Client: What chemical problem does this site on the ATP synthase CF1 epsilon subunit from Eustigmatophyceae pose?

Consultant: It is mostly beta strand, with hydrophobic side chains lying among threonines and charges. A binder must cover the greasy parts without leaving polar groups buried and unpartnered. All structures and binding changes here are computed, not measured.

Client: The target is: MLLKTKIIATNRTVEHKVQQAVLPTLSGEIGILPNHIPILTGLETGVVRLKIDGRWLPIIIVDGIAKVNNNELVLIVRILEEIQDLGEITLDQAKQALTEATEACTKATNPKDRLLATINFRRTLARYQALAFSANSSQI

The starting minibinder, 64 residues long, is: SEEEYLRRLAEYIKRRYDEDKEEYDEKFGDGGDDDEEERRYFKEILEALKEAYDEALRRLRRAQ

Co-folded model of the target and the binder:
Amino acid sequence: MLLKTKIIATNRTVEHKVQQAVLPTLSGEIGILPNHIPILTGLETGVVRLKIDGRWLPIIIVDGIAKVNNNELVLIVRILEEIQDLGEITLDQAKQALTEATEACTKATNPKDRLLATINFRRTLARYQALAFSANSSQI
Amino acid sequence: SEEEYLRRLAEYIKRRYDEDKEEYDEKFGDGGDDDEEERRYFKEILEALKEAYDEALRRLRRAQ
Repeated sequence: MLLKTKIIATNRTVEHKVQQAVLPTLSGEIGILPNHIPILTGLETGVVRLKIDGRWLPIIIVDGIAKVNNNELVLIVRILEEIQDLGEITLDQAKQALTEATEACTKATNPKDRLLATINFRRTLARYQALAFSANSSQI
Repeated sequence: SEEEYLRRLAEYIKRRYDEDKEEYDEKFGDGGDDDEEERRYFKEILEALKEAYDEALRRLRRAQ
């Protein structure tokens, strides 16, 4: 049994039929299986994981909502990134970017800069986590 | 509470819809040669947000 999954972003829609989805919510990660009860919840910036043909596909999202109804999962997000959208960035480069984003958060002195630094940190963290997840999933 | 959570979620969805609708009108409101595929995606997100808002309101009414 598969769950119909659609992720809708500003200028892109991604569709998959999945065995399971794991979503980043305010209360932690939640798992969605086929025929899940109806839900409506907010999503945090982070990594959505979709299980397709026995393998996990990480998808980076920025802010959004998730709705489940009638065996269909719909995510409505501001930004969607897949690993191939990141170009040839290496795991080490993503880790360095995360270090720099962390430093920007500590150095921010006014509320506006701190907010922007925090948003960038969360997105950079999600990119690193997705790349690290993909690297560990590679058998070769 | 569930009522408070749903109220905040509905407010978030409405703000998101208003922001995206404004951007849509700025990008496509004057007509001309625009990217029909981008317009279609943007319309799809607006429709999805409207449906989610209606669902949030239905759930909020049940929680009250």

Two binder helices meet the site, and every mutation is in the binder. What do p.Tyr5Trp and p.Glu44Asp do?

Consultant: They are predicted to impair binding relative to the parent, meaning the best design so far. Tryptophan rests on target Thr41 but loses tyrosine's hydrogen bonds to it and the Gly42 backbone. The shorter aspartate lets go of target Lys6, Ile8 and Thr13. Either loss could matter.

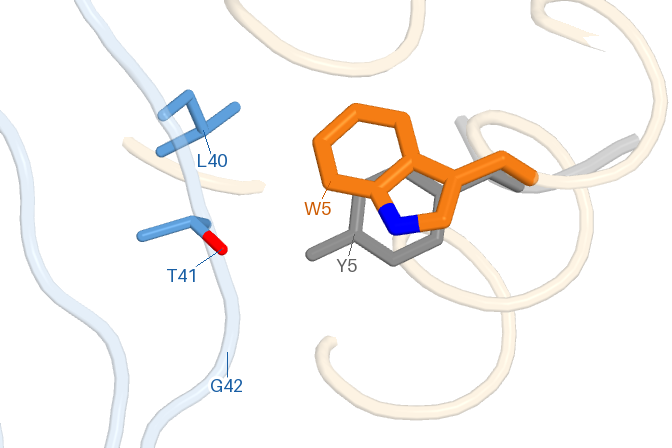
The p.Tyr5Trp site near Thr41 and Gly42, with the old side chain gray, the new one orange and target residues blue. These views use one predicted model apiece and draw its polar contacts as dashes; the text follows the consensus of the predictions, so the two can differ.

Client: What about p.Leu9Gln with p.Tyr12Phe?

Consultant: This variant is expected to be a much weaker binder, and cannot be placed reliably. In the parent, Leu9 lies against target Leu40 and Thr41, and Tyr12 hydrogen-bonds to target Asp63. Making a greasy contact polar or deleting that hydroxyl could be responsible.

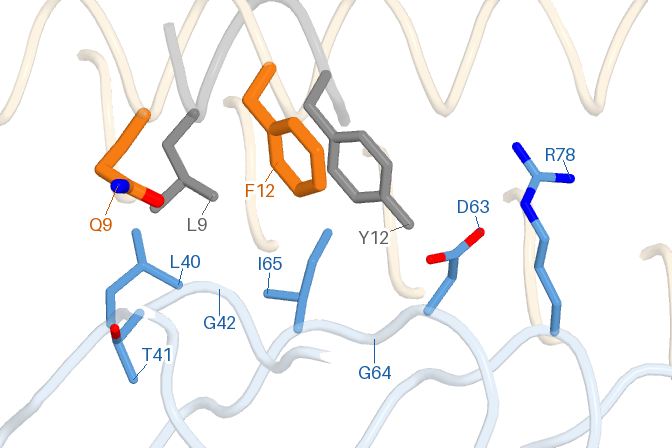
Mutations p.Leu9Gln and p.Tyr12Phe beside target Leu40, Thr41, Asp63 and Ile65.

Client: And p.Tyr5Thr, p.Leu49Ala and p.Glu51Met?

Consultant: They are computed to be highly unfavorable, leaving the binding position uncertain. They remove the tyrosine at target Thr41, leucine's cover over target Ile76 and a salt bridge to target Lys67, so blame cannot be assigned.

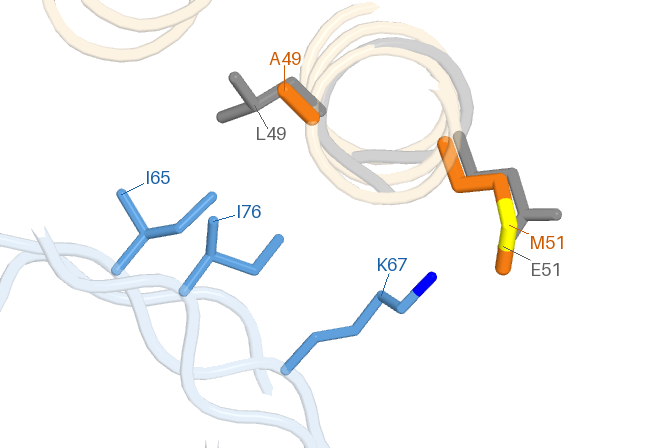
Mutations p.Leu49Ala and p.Glu51Met near target Ile76 and Lys67, overlaid on the parent's pose.

Client: How do p.Tyr41Pro and p.Glu51Phe fare?

Consultant: The variant underperforms badly in silico. Proline abandons tyrosine's contacts with target Asn11, Arg12 and Thr13, and may distort the second helix. Phenylalanine only grazes target Lys67, where glutamate forms a salt bridge.

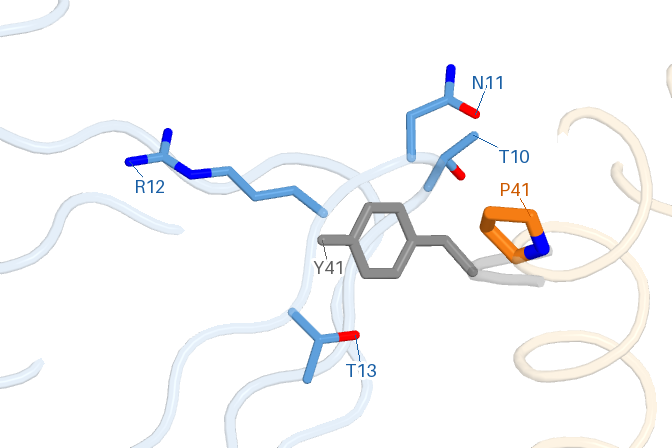
The p.Tyr41Pro site beside target Asn11, Arg12 and Thr13.

Client: What happens with p.Glu4Arg and p.Tyr12Arg?

Consultant: Binding is predicted to improve, and this variant becomes the parent. Tyr12 hydrogen-bonds to target Asp63, whereas arginine forms salt bridges with the target's Asp63 and Glu44 and hydrogen-bonds to its backbone at Leu43 and Gly64. That oxygen-rich patch plausibly suits arginine's positive charge. Position 4 makes no lasting contact, though its charge reversal may contribute.

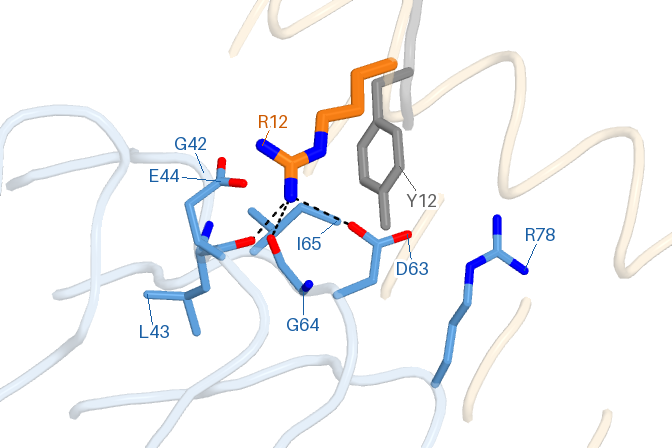
The p.Tyr12Arg site among target Leu43, Glu44, Asp63 and Gly64.

Client: Then p.Arg12Phe with p.Tyr41Phe?

Consultant: That pair is computed to be strongly unfavorable. Phe12 leans on target Ile65 but gives up all of arginine's polar bonds. Phe41 keeps the contact with target Arg12 and adds Asn11, making position 12 the likelier cause.

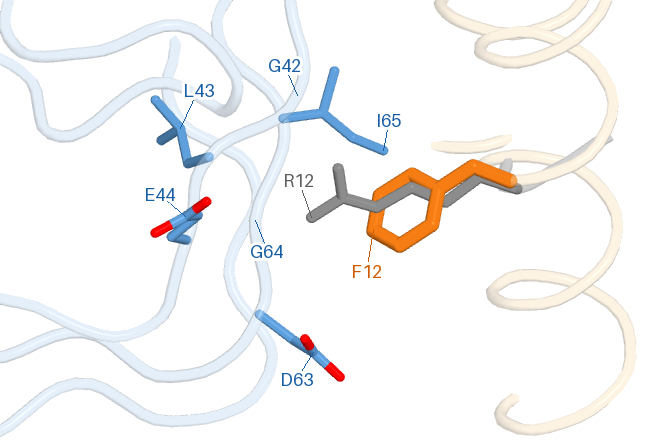
The p.Arg12Phe site near target Asp63 and Ile65.

Client: What of p.Ala48Arg and p.Ala52Asp?

Consultant: A far weaker binder is expected, with no trustworthy docking arrangement. Ala48 sits on target Ile76, while Ala52 skims target Leu40 and Ile76. Larger, charged side chains probably fit poorly against this hydrophobic surface.

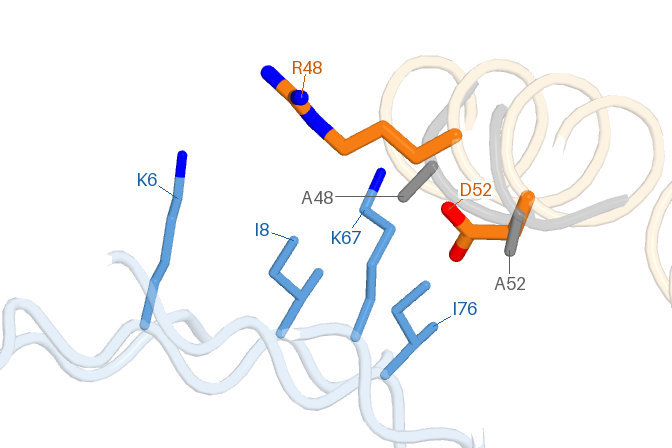
Mutations p.Ala48Arg and p.Ala52Asp near target Ile76 and Lys67, superimposed on the parent's pose.

Client: And p.Tyr5Phe with p.Glu44Asp?

Consultant: Predicted binding is essentially unchanged. Phenylalanine stays on target Thr41 without the hydrogen bonds, and aspartate again loses target Lys6, Ile8 and Thr13. Those contacts seem dispensable here. Tryptophan's bulk might explain the earlier setback, but the parents differ.

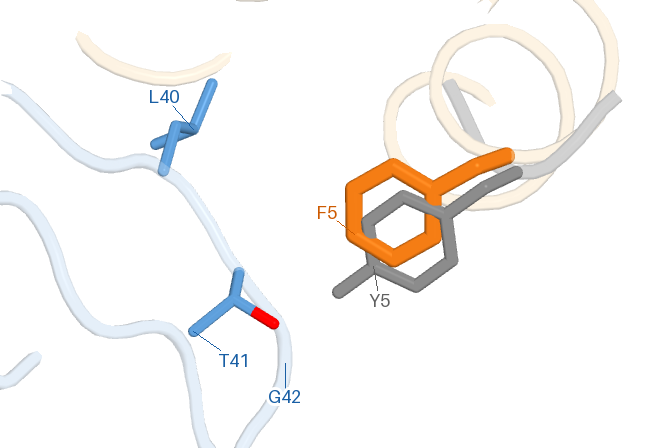
The p.Tyr5Phe site beside target Thr41 and Gly42.

Client: How about p.Glu51Val and p.Ala56Ser?

Consultant: They are predicted to impair binding severely, and no dependable pose emerges. The original residues only brush target Lys67 and Leu40, respectively, so contacts explain little. Both replacements favor helices less, which may matter.

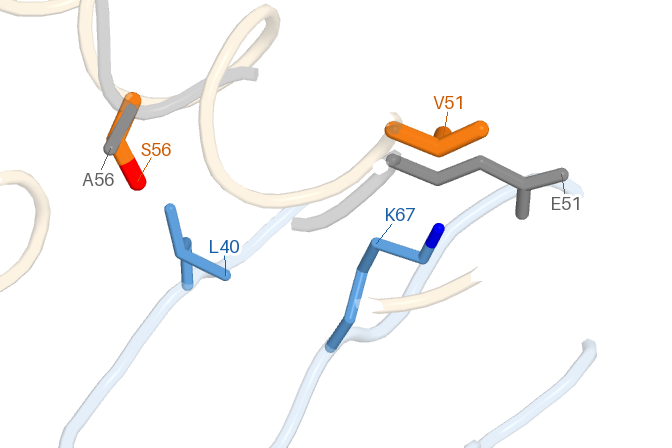
Mutations p.Glu51Val and p.Ala56Ser near target Lys67 and Leu40, laid onto the parent's pose.

Client: What do p.Arg12Lys, p.Ala52Gln and p.Arg59Leu do?

Consultant: In silico the variant underperforms by a wide margin, with its placement unresolved. Lysine keeps the charge but has fewer hydrogen-bond donors than arginine. Glutamine may crowd target Leu40 and Ile76, and leucine replaces an arginine lying along target Ile39 and Leu40. The effects cannot be separated.

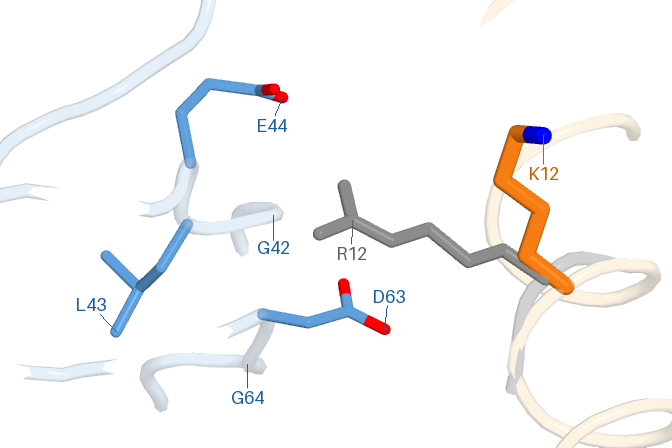
The p.Arg12Lys site near target Glu44 and Asp63, shown on the parent's pose.

Client: And p.Tyr5Phe, p.Arg16Met and p.Ile45Val?

Consultant: This variant outperforms the parent in silico and replaces it. Arg16 hydrogen-bonds to the target's Val77 backbone but sits near the like-charged target Arg78. Neutral methionine instead settles against target Asp63, Gly64 and Ile65, plausibly relieving repulsion. Phe5 still meets target Thr41, and Val45 retains target Ile8, Ala9 and Thr10. The gain belongs to the trio, and comes despite binder Arg12 losing its bonds to target Glu44 and Gly64.

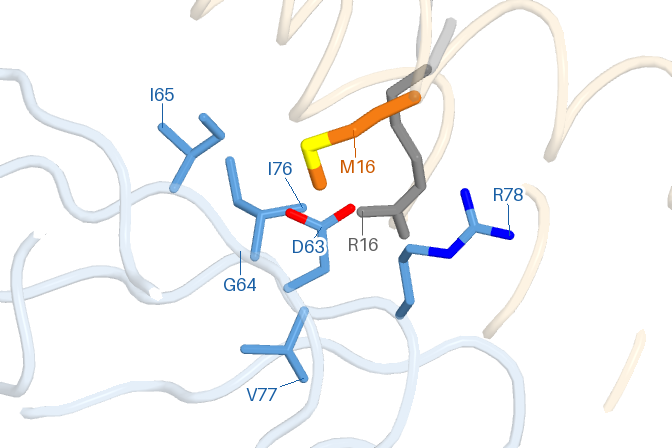
The p.Arg16Met site among target Asp63, Gly64, Ile65, Val77 and Arg78.

Client: What about p.Arg12Tyr with p.Tyr41Asn?

Consultant: They are computed to be about neutral, so the parent stays. Tyrosine loses the salt bridge to target Asp63 but hydrogen-bonds to the target backbone at Leu43 and Gly64 and contacts Leu26, Gly42 and Ile65, perhaps compensating. Asn41 trades target Asn11, Arg12 and Thr13 for Thr10.

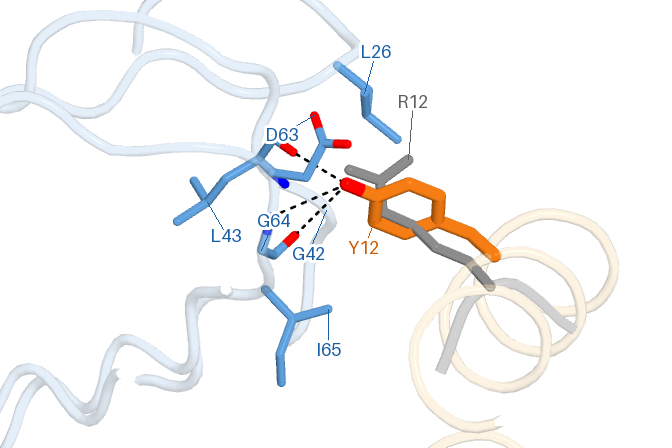
The p.Arg12Tyr site among target Leu26, Leu43, Asp63 and Gly64.

Client: How do p.Glu19Asp, p.Ala56Asp and p.Arg59Ile fare?

Consultant: Much weaker binding is expected. Asp19 loses glutamate's salt bridge to target Arg78, Asp56 presses a charge against target Leu40, and Ile59 only glances off that leucine, much as arginine does. Either aspartate could be costly.

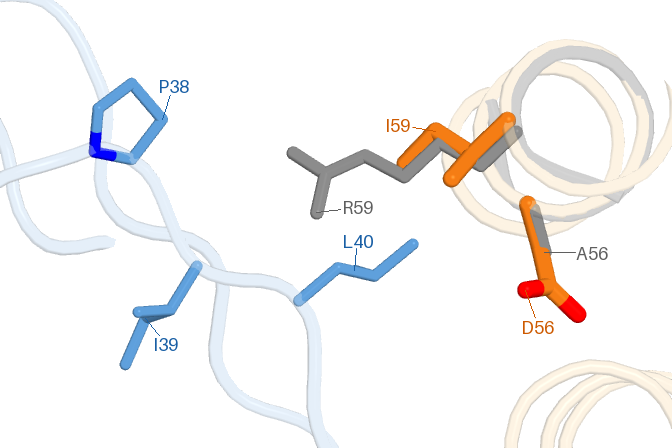
Mutations p.Ala56Asp and p.Arg59Ile beside target Pro38, Ile39 and Leu40.

Client: And p.Asp20Val with p.Phe42Tyr?

Consultant: The pair is computed to be favorable and is carried forward. Asp20 hardly reaches target Arg78, whereas valine nestles against it, and Met16 now does too. Tyr42 keeps phenylalanine's contact with target Thr10, joined by Tyr41. Closer packing may explain the gain, though neither mutation is isolated.

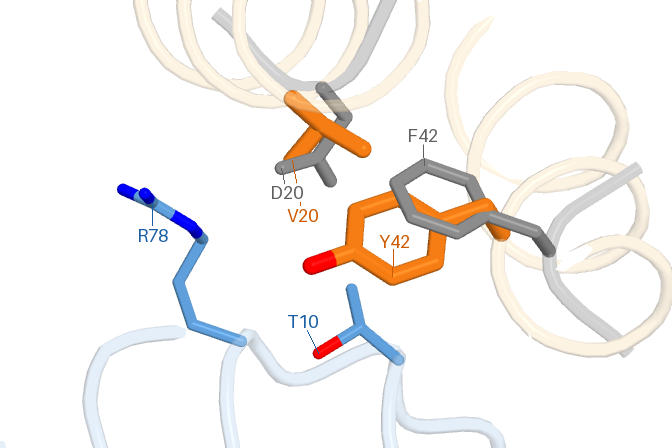
Mutations p.Asp20Val and p.Phe42Tyr beside target Arg78 and Thr10.

Client: What do p.Ala10Ser and p.Tyr41Asn do?

Consultant: They leave predicted binding about where it is. Position 10 stays clear of the target. Tyr41 spans target Thr10 through Thr13, while asparagine keeps only Thr10, suggesting the ring's wider reach adds little.

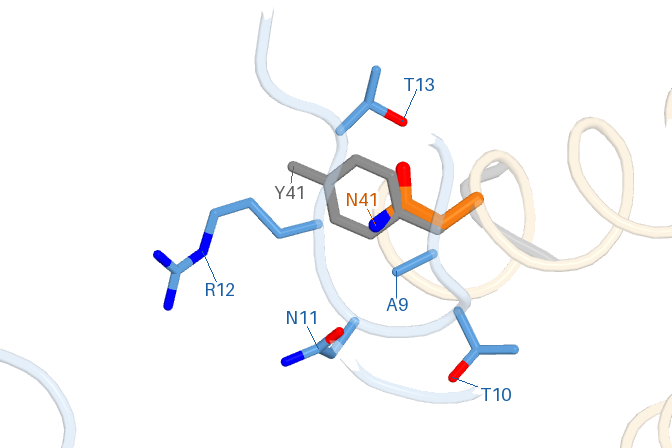
The p.Tyr41Asn site beside target Thr10 through Thr13.

Client: And p.Glu44Asp with p.Glu55Asp?

Consultant: The variant matches the parent in silico. Asp44 loses target Lys6 and Thr13 and scarcely meets Ile8. Asp55 stays on target Leu40 and adds a salt bridge to target Lys67. The changes may cancel, or both may be minor.

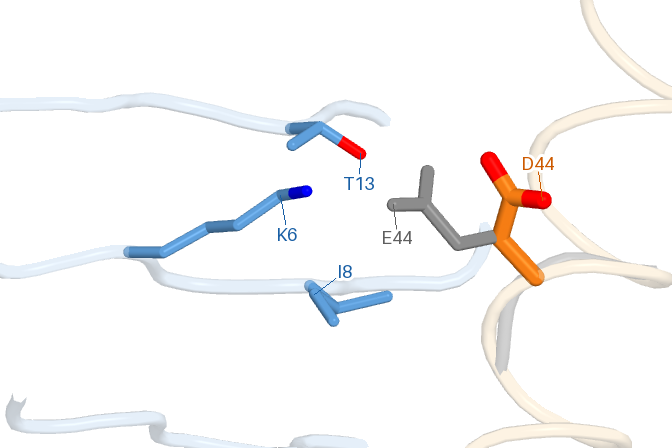
The p.Glu44Asp site near target Lys6, Ile8 and Thr13.

Client: How about p.Tyr41Asn with p.Glu55Asp?

Consultant: No appreciable change in binding is predicted. Asparagine again retains only target Thr10, and aspartate again pairs with target Lys67. An exposed salt bridge may bring little because it competes with water.

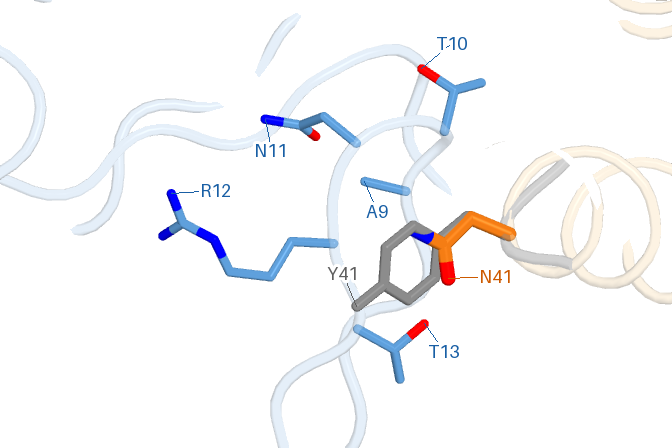
The p.Tyr41Asn site with target Ala9 through Thr13.

Client: What of p.Glu38Leu with p.Glu55Asp?

Consultant: An equally strong binder is expected, more or less. Like glutamate, Leu38 only skirts target Thr10, and it also brushes Asn11, so it probably buries little. Asp55 bridges to target Lys67 with no net gain for the pair.

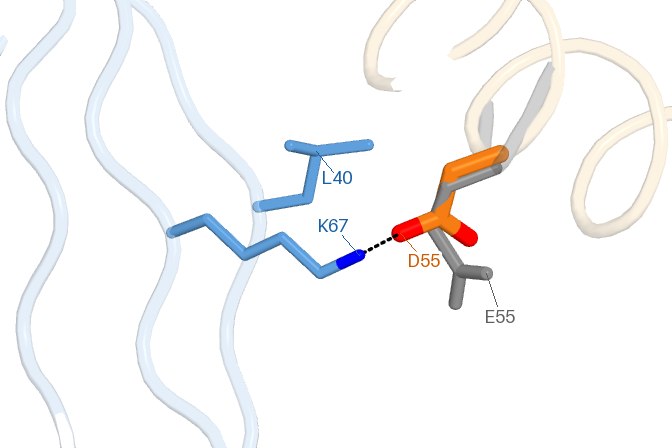
The p.Glu55Asp site near target Leu40 and Lys67.

Client: And p.Ala10Ser, p.Gly32Lys and p.Tyr41Asn?

Consultant: Together they are computed to be roughly neutral. Neither position 10 nor loop position 32 engages the target, before or after, and Asn41 again narrows its contact to target Thr10.

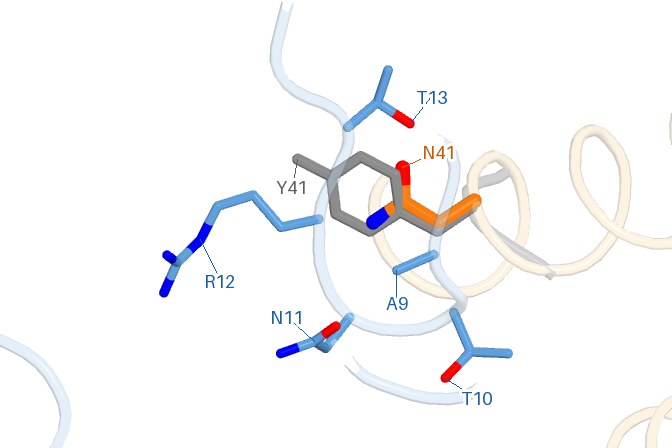
The p.Tyr41Asn site facing target Thr10, Asn11, Arg12 and Thr13.

Client: Which design comes out best?

Consultant: The current parent, which carries p.Glu4Arg, p.Tyr5Phe, p.Tyr12Arg, p.Arg16Met, p.Asp20Val, p.Phe42Tyr and p.Ile45Val. It is predicted to bind far better than the start, with a confidently modelled interface.

Its sequence is: SEERFLRRLAERIKRMYDEVKEEYDEKFGDGGDDDEEERRYYKEVLEALKEAYDEALRRLRRAQ

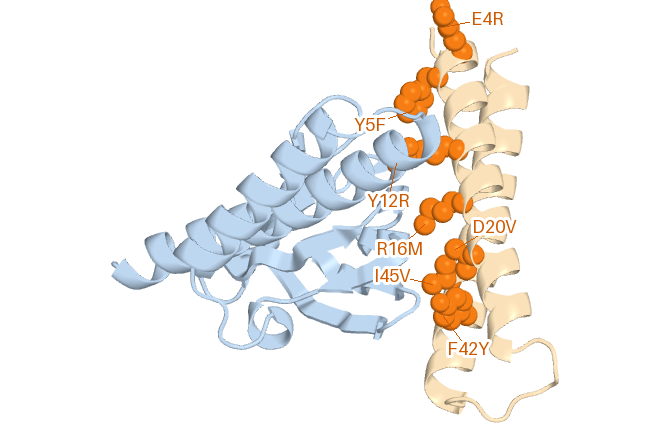
The final complex, with the target pale blue, the binder pale orange and side chains that differ from the start as orange spheres.

Client: So what does this target want from a binder?

Consultant: On the first helix, the predictions favor Phe5, Leu9 and Ile13 covering target Thr41, Leu40 and Ile65. Position 12 appears to need a long hydrogen-bond donor: arginine pairs with target Asp63 and the Leu43 backbone, and tyrosine does comparably in one setting. Around target Arg78, they favor neutral packing from Met16 and Val20, with salt bridges from Glu19 and Glu23.

On the second helix, they favor Tyr42 against target Thr10, Val45 over target Ile8 and Ala9, and Ala48 and Leu49 on target Ile76. Position 41 tolerates asparagine, and 44 and 55 tolerate aspartate in the later parents.

The predictions argue against phenylalanine or lysine at 12, proline at 41, replacing Glu51, and larger or more polar residues at alanines 48, 52 and 56. Each warning comes from combined mutations, so it remains an inference.